# Designing a nanobody against a DUF2203 family protein

The target is a bacterial DUF2203 family protein.

Target sequence: MADQTTSDVKTFSVEQAQRALVYVRPILEELRSLFREFTDLREALADRSLIGNKRGEKIDRLEVVKDEIIRCSDEIERLGAQVKSFEEGLIDFPYRRPSGAIVLLCFKLGEEAITHWHEAEAGFGGRRPLNTLD

Starting nanobody, numbered sequentially along its chain: QVQLVESGGGLVQAGGSLRLSCAASGSDATPDKMGWYRQAPGKQRELVAAITLDGTIKYADSVKGRFTLSRDNAKNTVYLQMNSLKPEDTAVYYCNVELVREYWGQGTQVTVSS

This is the structural model for those sequences.
């Protein structure tokens, strides 16, 4: 029985991901800030006493913030990286092992570089030190 | 970016039950909308059930009283309990989540045999 082929996804070497991170980090910081504003605006708009021009201004700002989140997210996606948490600033870079399997190089805002990886299903909580990766 | 993990589909006899689940992985806030759509062969995708941020639930008329949508906010997971299944419920069921943008699952097949 023929095996299924691996996913046709863009992948990074470790070195490529480290270089891409220089470009991506400020975008990820902007995404985190925008997402915090998005949630703040949603919370404010849930207050039924907010009416009139003040309500309209927040609705307008919410639309702008959503558009900017999409623009920034799309820019990262075009590079082949995957934002996993806006609020925590968590991003993964697909990596192809010699076996052909896809795993994820993992970075979180606050870290100095990519130093961990995880299986596609394991997520941030299951990440392992980069020196364990073949 | 939100990723959706769907489960619970399969083959069941008429009158039986299935429970679908969809977890919105990577969602940092409760989505504005979560729910299920379905598409039978040769038909357009139609709403089955959806829950909004305020907890309001909408059902398609064809499933009212038989299907129950529920949400676990801690896990950003929505469940569709499907009881009294009919052959007409046969379709691919798609999880749908709206937060900043709209997200769709890959779909899970539900087949109801007579």
């Amino acid at each position: 029985m023929a095996d299924q082929t691996t996913s046709d996804v863009k992948t990074f070497s470790v070195e490529q991901a480290q270089r891409a991170l220089v470009y991506v980090r400020p975008i990820l910081e902007e995404l985190r800030s925008l997402f915090r504003e998005f949630t703040d605006l949603r919370e404010a708009l849930a207050d039924r006493s907010l009416i009139g021009n003040k309500r309209g201004e927040k609705i307008d700002r919410l639309e702008v913030v959503k558009d900017e989140i999409i623009r920034c997210s799309d820019e990262i996606e075009r590079l082949g990286a995957q934002v996993k948490s806006f609020e925590e600033g968590l991003i993964d870079f697909p990596y192809r092992r010699p076996s052909g399997a896809i795993v994820l190089l993992c970075f979180k805002l606050g870290e100095e570089a990519i130093t961990h990886w995880h299986e596609a299903e394991a997520g941030f909580g299951g990440r392992r030190p980069l020196n364990t990766l073949d | 970016q939100v990723q959706l993990v769907e489960s619970g589909g399969g083959l069941v006899q008429a009158g039986g039950s299935l429970r679908l689940s969809c977890a919105a992985s990577g969602s940092d806030a409760t989505p504005d909308k979560m729910g299920w759509y379905r598409q039978a062969p040769g038909k357009q995708r139609e709403l089955v059930a959806a829950i909004t941020l305020d907890g309001t639930i909408k059902y398609a008329d064809s499933v009212k009283g038989r299907f129950t949508l529920s949400r676990d906010n801690a896990k950003n997971t929505v469940y569709l309990q499907m009881n009294s299944l009919k052959p007409e419920d046969t379709a691919v069921y798609y999880c749908n989540v709206e937060l900043v943008r709209e997200y769709w699952g890959q779909g899970t097949q539900v087949t109801v045999s007579s």

All structures and binding effects here are computed predictions, not measurements.

## CDR1 and CDR3 at the target's loop and helices

Does Ser27Asp + Arg101Ser damage binding? The binder's Ser27, in CDR1, has no steady contact, while Arg101, in CDR3, rests on target Ile70 and forms a salt bridge with target Asp74. Predicted binding improves greatly, and this variant becomes the parent sequence. Ser101 keeps only the Ile70 contact. Asp27 packs against target Phe35, Ser85 and Phe86, hydrogen-bonding to Ser85 and the backbone of Phe86 and Glu87, largely taking over from binder Asp28. A carboxylate suits backbone NH groups, so this probably outweighs the lost bridge.

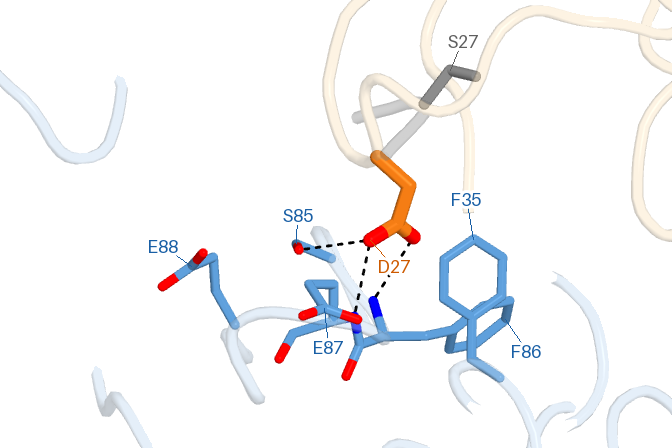
Ser27Asp beside target Phe35 and Ser85 to Glu88, with the old side chain gray, the new one orange and target residues blue. Only one of the repeated predictions is pictured each time, with dashes for its possible hydrogen bonds; a bond that most other predictions lack is treated as absent in the text.

What is the effect of Asp27Ser + Thr30Ser + Leu99Tyr? Besides Asp27, this changes Thr30, whose backbone bonds to target Arg42, and Leu99, which lies against target Phe35 and Phe38. The predicted effect is strongly negative. No reliable pose emerges, perhaps because serine cannot reproduce aspartate's hydrogen bonds.

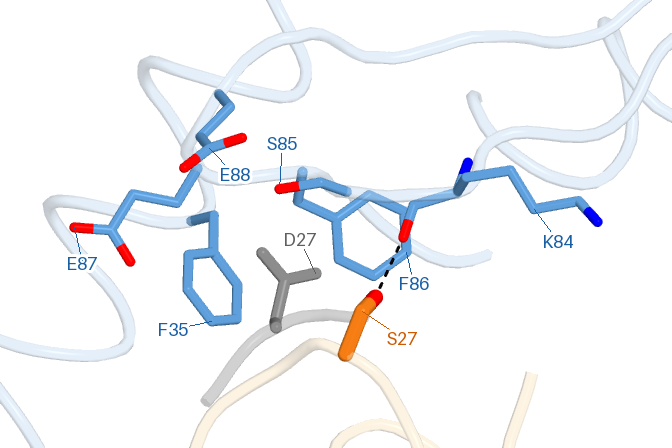
Asp27Ser near target Phe35 and Lys84 to Glu88.

What is Leu53Glu + Ile57Thr + Ser101Arg likely to do? In CDR2, Leu53 grazes target Arg42 and Ile57 has no stable partner; Ser101 touches target Ile70. The model expects better binding, making this the parent sequence. Arg101 regains its bridge to target Asp74, the likeliest explanation, since the CDR2 substitutions add no contacts.

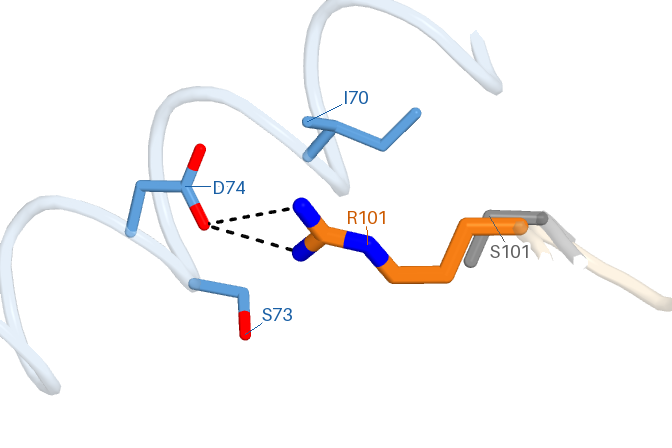
Ser101Arg with target Ile70, Ser73 and Asp74.

## Around the target's Arg42

Might Pro31Asn + Lys33Glu + Glu102Asp make a weaker binder? Pro31 brushes target Arg42, and the other two make no lasting contact. Yes, a much weaker one is predicted, so the parent sequence stays. The new residues gain nothing, while binder Gln3 loses target Lys84 and Asp27 loses target Phe35. The harm seems indirect, possibly through altered loop shape.

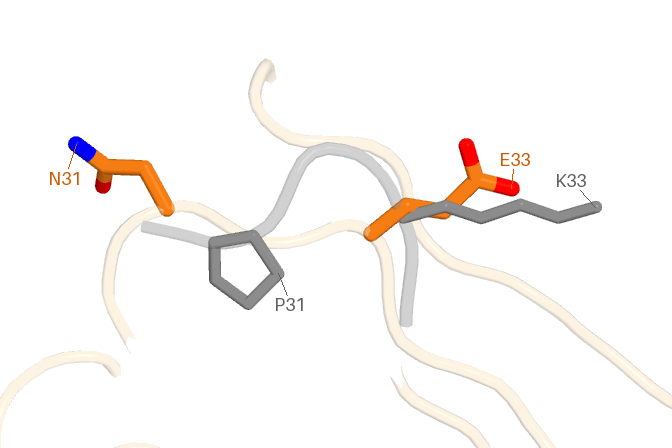
Pro31Asn and Lys33Glu, with the old binder laid onto the new pose and no target residue close enough to draw.

What consequence does Asp32Tyr + Lys33Glu have, given that Asp32 forms a salt bridge with target Arg42 and Lys33 has no partner? Computed binding becomes far weaker. Tyr32 packs against target Phe35, Phe38, Thr39 and Arg42, and Glu33 pairs with that arginine. But the pose shifts, and binder Gln1 loses target Val83 and Lys84, which may cost more than the new contacts repay.

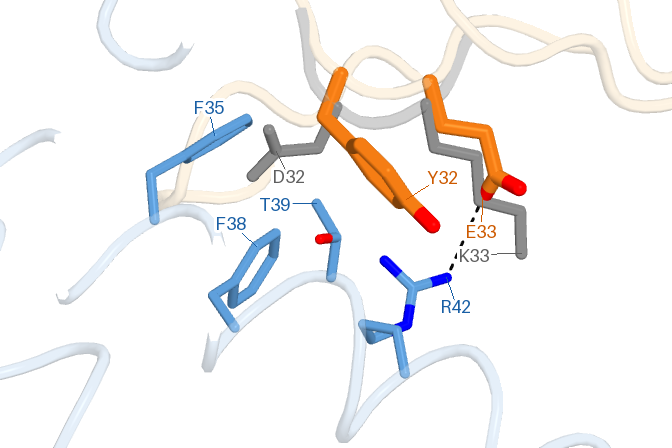
Asp32Tyr and Lys33Glu near target Phe35, Phe38, Thr39 and Arg42, with the old binder superimposed.

Does Pro31Asn + Asp32Tyr, which replaces both the light touch and the salt bridge at target Arg42, compromise binding? Yes, severely, in the prediction. Asn31 bonds to the arginine through its backbone, but Tyr32 hardly reaches it. The pose shifts, bringing binder Lys33 near that like charge and again breaking Gln1's contacts, both plausible penalties.

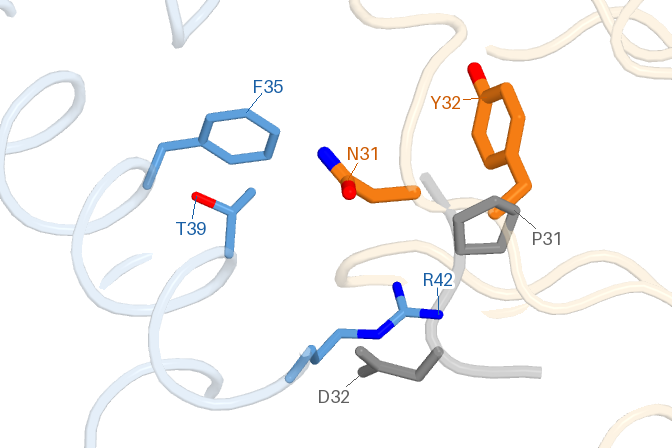
Pro31Asn and Asp32Tyr near target Phe35, Thr39 and Arg42, with the old binder superimposed.

## The target's strand and hydrophobic patch

Does Gly26Arg + Val100Thr harm binding? Gly26 skims target Lys84 and Ser85, and Val100 sits against target Phe35, Phe38 and Ile69. It does; predicted binding suffers badly. In a different pose, Arg26 meets target Gln82, Val83 and Lys84, while Thr100 holds nothing. Threonine resembles valine in shape, but its hydroxyl probably suits this oily patch poorly.

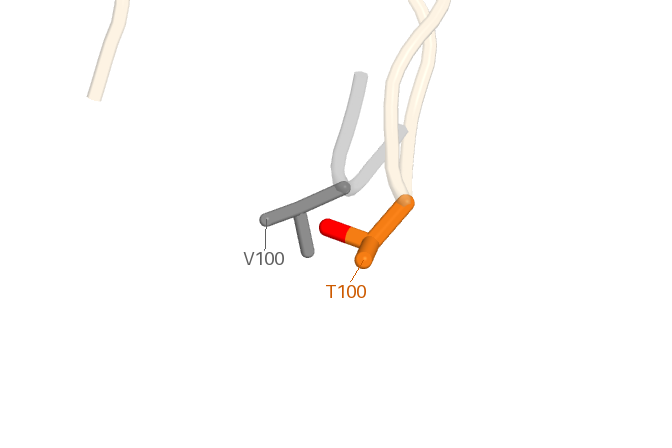
Val100Thr, with the old binder superimposed and no target residue close enough to draw.

What is the effect of Gly26Ser + Asp27Glu, where the glycine borders the target strand and the aspartate bonds to the adjoining loop? It is computed to be very unfavorable. Ser26 makes no steady contact, and Glu27 only grazes target Lys84, Ser85, Leu90 and Phe124. The charge is preserved, so glutamate's extra length or the loss of glycine's flexibility may be responsible.

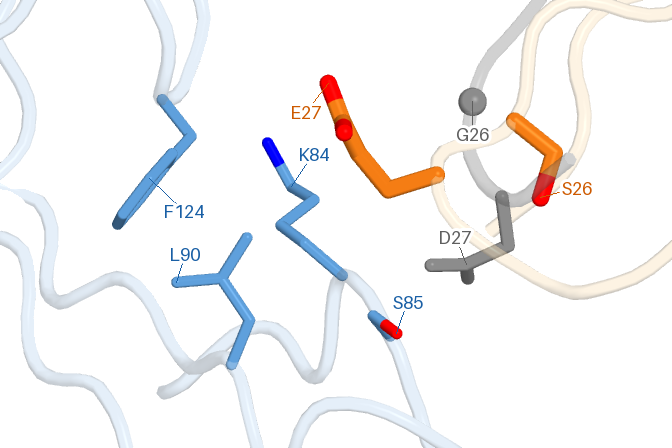
Asp27Glu and Gly26Ser near target Lys84, Ser85, Leu90 and Phe124, with the old binder superimposed.

## CDR1 and CDR3 across the target's helical face

What is Thr30Ser + Asp32Tyr + Lys33Glu likely to do? Thr30 and Asp32 both hold target Arg42, while Lys33 is unengaged. The model expects sharply diminished binding. It finds no dependable pose, so contacts cannot explain the result, though the last two substitutions already fared poorly together.

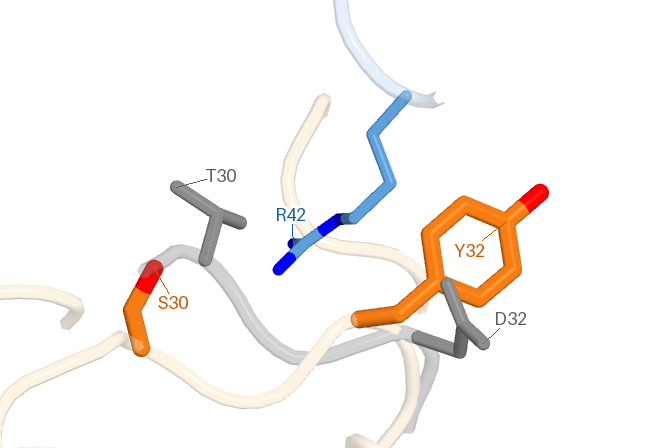
Thr30Ser and Asp32Tyr beside target Arg42.

Could Asp27Asn + Asp32Glu weaken the binder? These aspartates engage the target's Ser85 to Glu87 stretch and its Arg42, respectively. Yes, the predicted weakening is large. The pose shifts, Glu32 forms its bridge with target Lys66 instead, and Asn27 has no stable contact. That suggests the target loop needs charge as well as the right length.

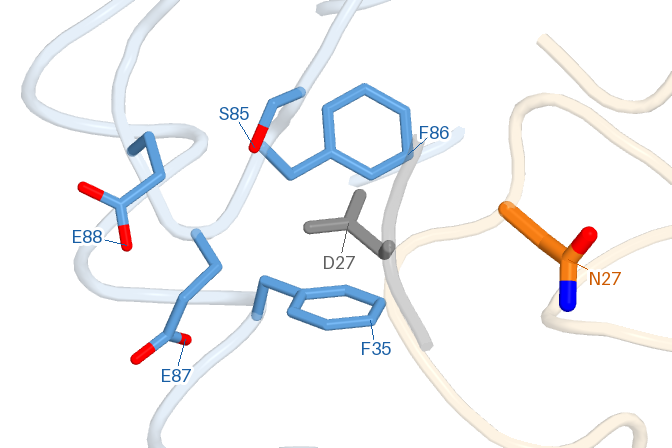
Asp27Asn near target Phe35 and Ser85 to Glu88.

What follows from Gly26Thr + Ala29Pro + Leu99Val? Gly26 lies by the target strand, Ala29 lightly touches target Phe35, Thr39 and Arg42, and Leu99 packs against target Phe35 and Phe38. Modelled binding becomes much weaker, with no trustworthy pose. Threonine and proline could constrain CDR1, and valine may fall short of the aromatic rings.

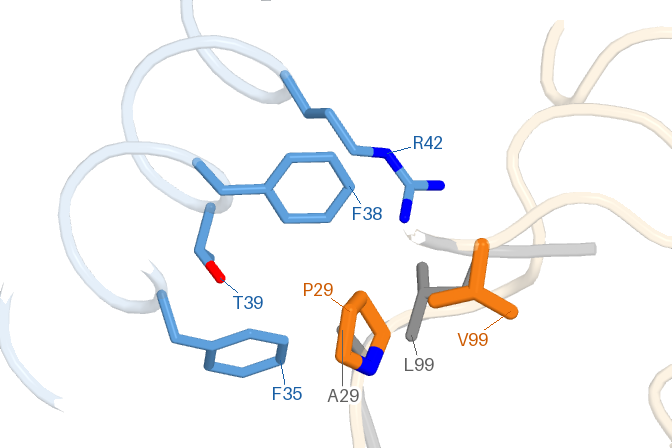
Leu99Val and Ala29Pro near target Phe35, Phe38, Thr39 and Arg42.

Does Val100Glu + Arg101Tyr + Tyr103Val compromise binding? Val100 covers the hydrophobic patch, Arg101 pairs with target Asp74, and Tyr103 just reaches target Phe86. Yes, predicted binding is heavily compromised. The binder sits differently, and none of the three keeps steady contact. Putting a charge on a nonpolar surface while removing a salt bridge is probably costly.

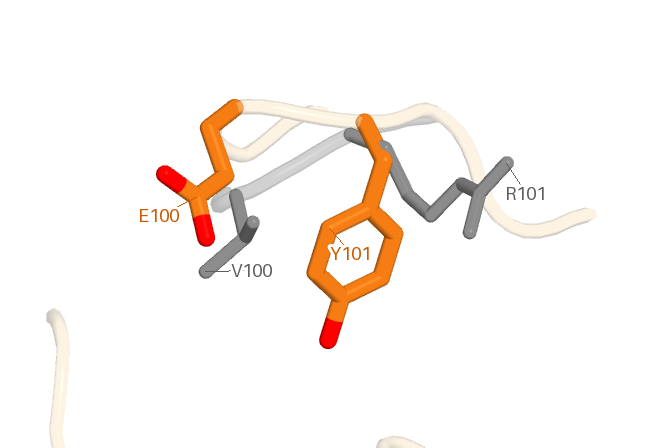
Val100Glu and Arg101Tyr, with the old binder superimposed and no target residue close enough to draw.

Is Asp27Ser + Glu53Ser + Leu99Tyr damaging? Asp27 grips the target loop, Glu53 grazes target Arg42, and Leu99 contacts target Phe35 and Phe38. It is; computed binding falls steeply and no pose is convincing. Both variants pairing Ser27 with Tyr99 behave this way, so lost hydrogen bonds cannot be separated from possible crowding by tyrosine.

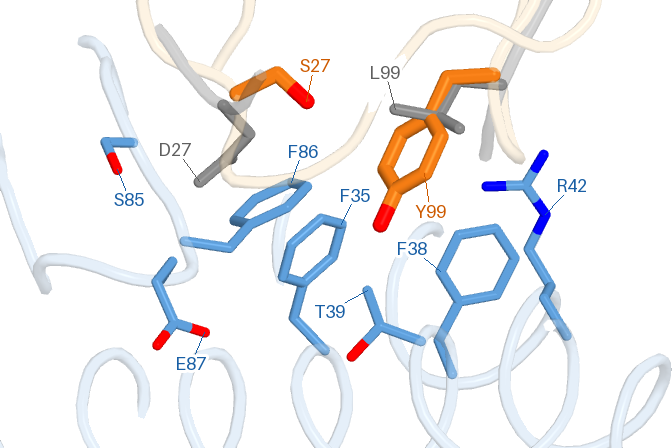
Asp27Ser and Leu99Tyr laid onto the earlier pose, near target Phe35, Phe38, Arg42 and Ser85 to Glu87.

What is the effect of Ala29Val + Asp32Tyr + Lys33Glu? Ala29 brushes the target helix, Asp32 pairs with target Arg42, and Lys33 is free. The predicted effect is positive, giving a new parent sequence. Tyr32 packs against target Phe38 and Arg42, while Val29 and Glu33 make no steady contact. Binder Thr30 loses its bond to that arginine, and Leu99 leaves target Phe38.

The same variant without Ala29Val fared far worse, so valine makes the difference in this combination. Its contacts do not show why; it may shape CDR1 so that the tyrosine fits without displacing the binder.

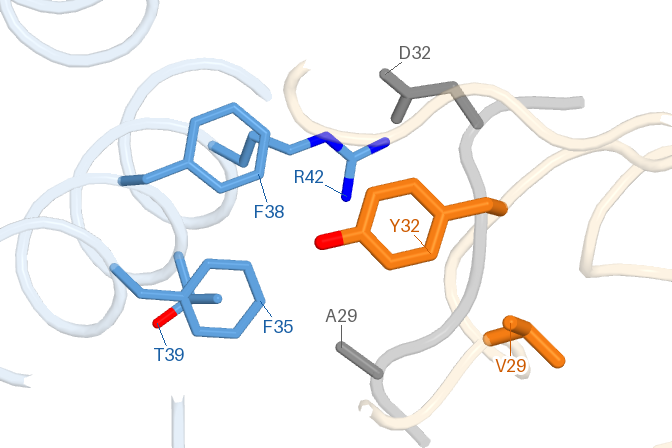
Asp32Tyr and Ala29Val near target Phe35, Phe38, Thr39 and Arg42, with the old binder superimposed.

What might Asp27Met + Tyr32Gln + Glu98Gln do? Asp27 bonds to the target loop, Tyr32 rests on target Phe38 and Arg42, and Glu98 has no steady partner. Binding is expected to diminish greatly. The pose shifts, Met27 is unengaged, and Gln32 scarcely touches the arginine. Binder Glu53 gains a bridge to it, apparently too little to replace the lost hydrogen bonds and aromatic packing.

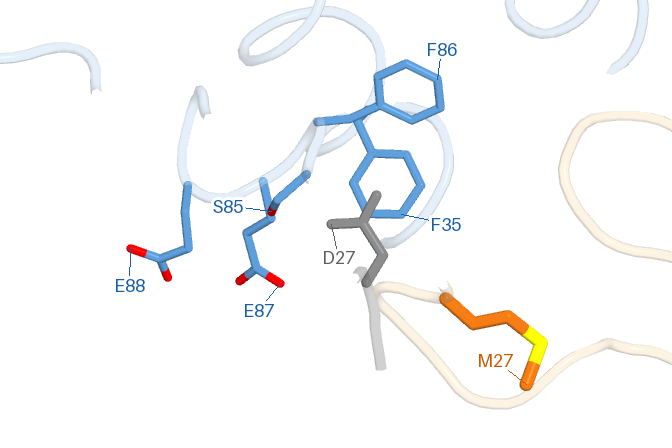
Asp27Met near target Phe35 and Ser85 to Glu88.

Would Gly26Thr + Arg101Lys make a weaker binder? Gly26 skims the target strand, and Arg101 contacts target Ile70 and Asp74. Yes, far weaker by prediction, and without a credible pose. Lysine keeps the charge, and an earlier design tolerated even serine there, so suspicion falls more on replacing the glycine.

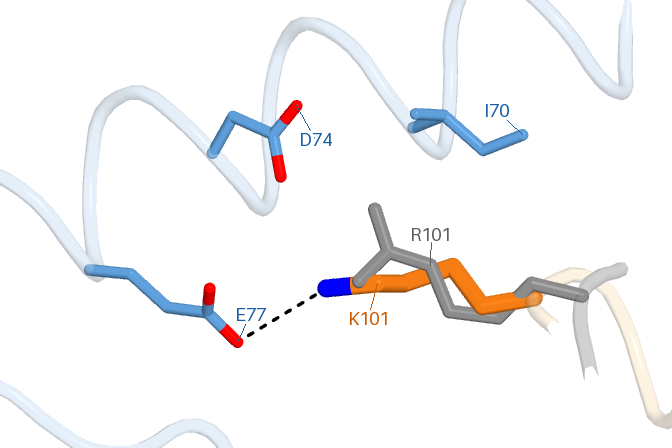
Arg101Lys with target Ile70, Asp74 and Glu77.

What consequence does Asp27Gly + Tyr32Met have, where the aspartate holds the target loop and the tyrosine covers target Phe38 and Arg42? Predicted binding becomes far weaker, and no reliable pose is found. Removing both the carboxylate and the ring probably leaves CDR1 little to hold with.

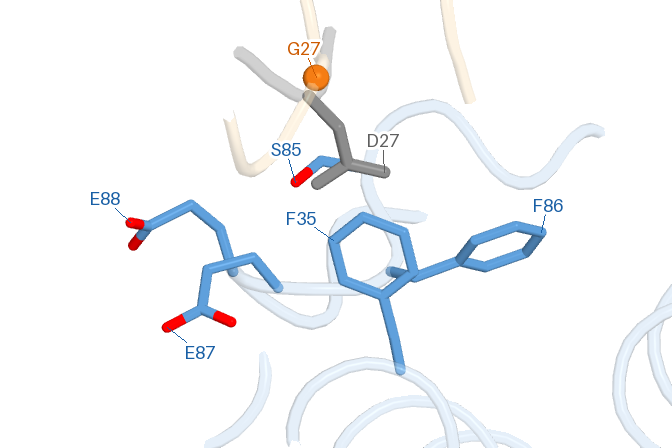
Asp27Gly laid onto the earlier pose, near target Phe35 and Ser85 to Glu88.

## The whole interface

The best design carries Ser27Asp + Ala29Val + Asp32Tyr + Lys33Glu + Leu53Glu + Ile57Thr. Its modelled interface is confident, and it is predicted to bind far better than the starting nanobody.

Final sequence: QVQLVESGGGLVQAGGSLRLSCAASGDDVTPYEMGWYRQAPGKQRELVAAITEDGTTKYADSVKGRFTLSRDNAKNTVYLQMNSLKPEDTAVYYCNVELVREYWGQGTQVTVSS

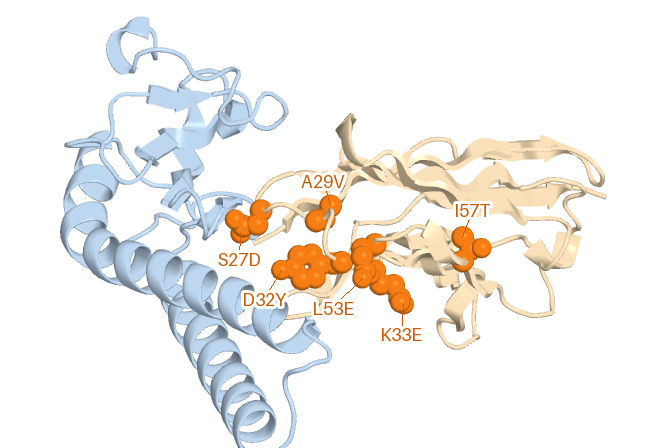
The final complex, with the target pale blue, the binder pale orange and side chains that differ from the start as orange spheres.

The predictions favor a short, negatively charged aspartate at binder position 27, bonding to target Ser85 and the backbone of Phe86 and Glu87. Nearby, framework Gln1 and Gln3 hydrogen-bond to the backbone of target Val83 and Lys84. On the helices, the predictions favor nonpolar Leu99 and Val100 against target Phe35, Phe38 and Ile69, and the long, positive Arg101 reaching over target Ile70 to Asp74. Aromatic Tyr32 suits target Phe38 and Arg42, but was favored only alongside Val29 and Glu33.

They argue against replacing Gly26 or Asp27, resizing Leu99, making position 100 polar, or gaining contacts at the price of pulling Gln1 off the target strand. Because substitutions came in groups, these cautions rest on recurring patterns rather than single-residue tests.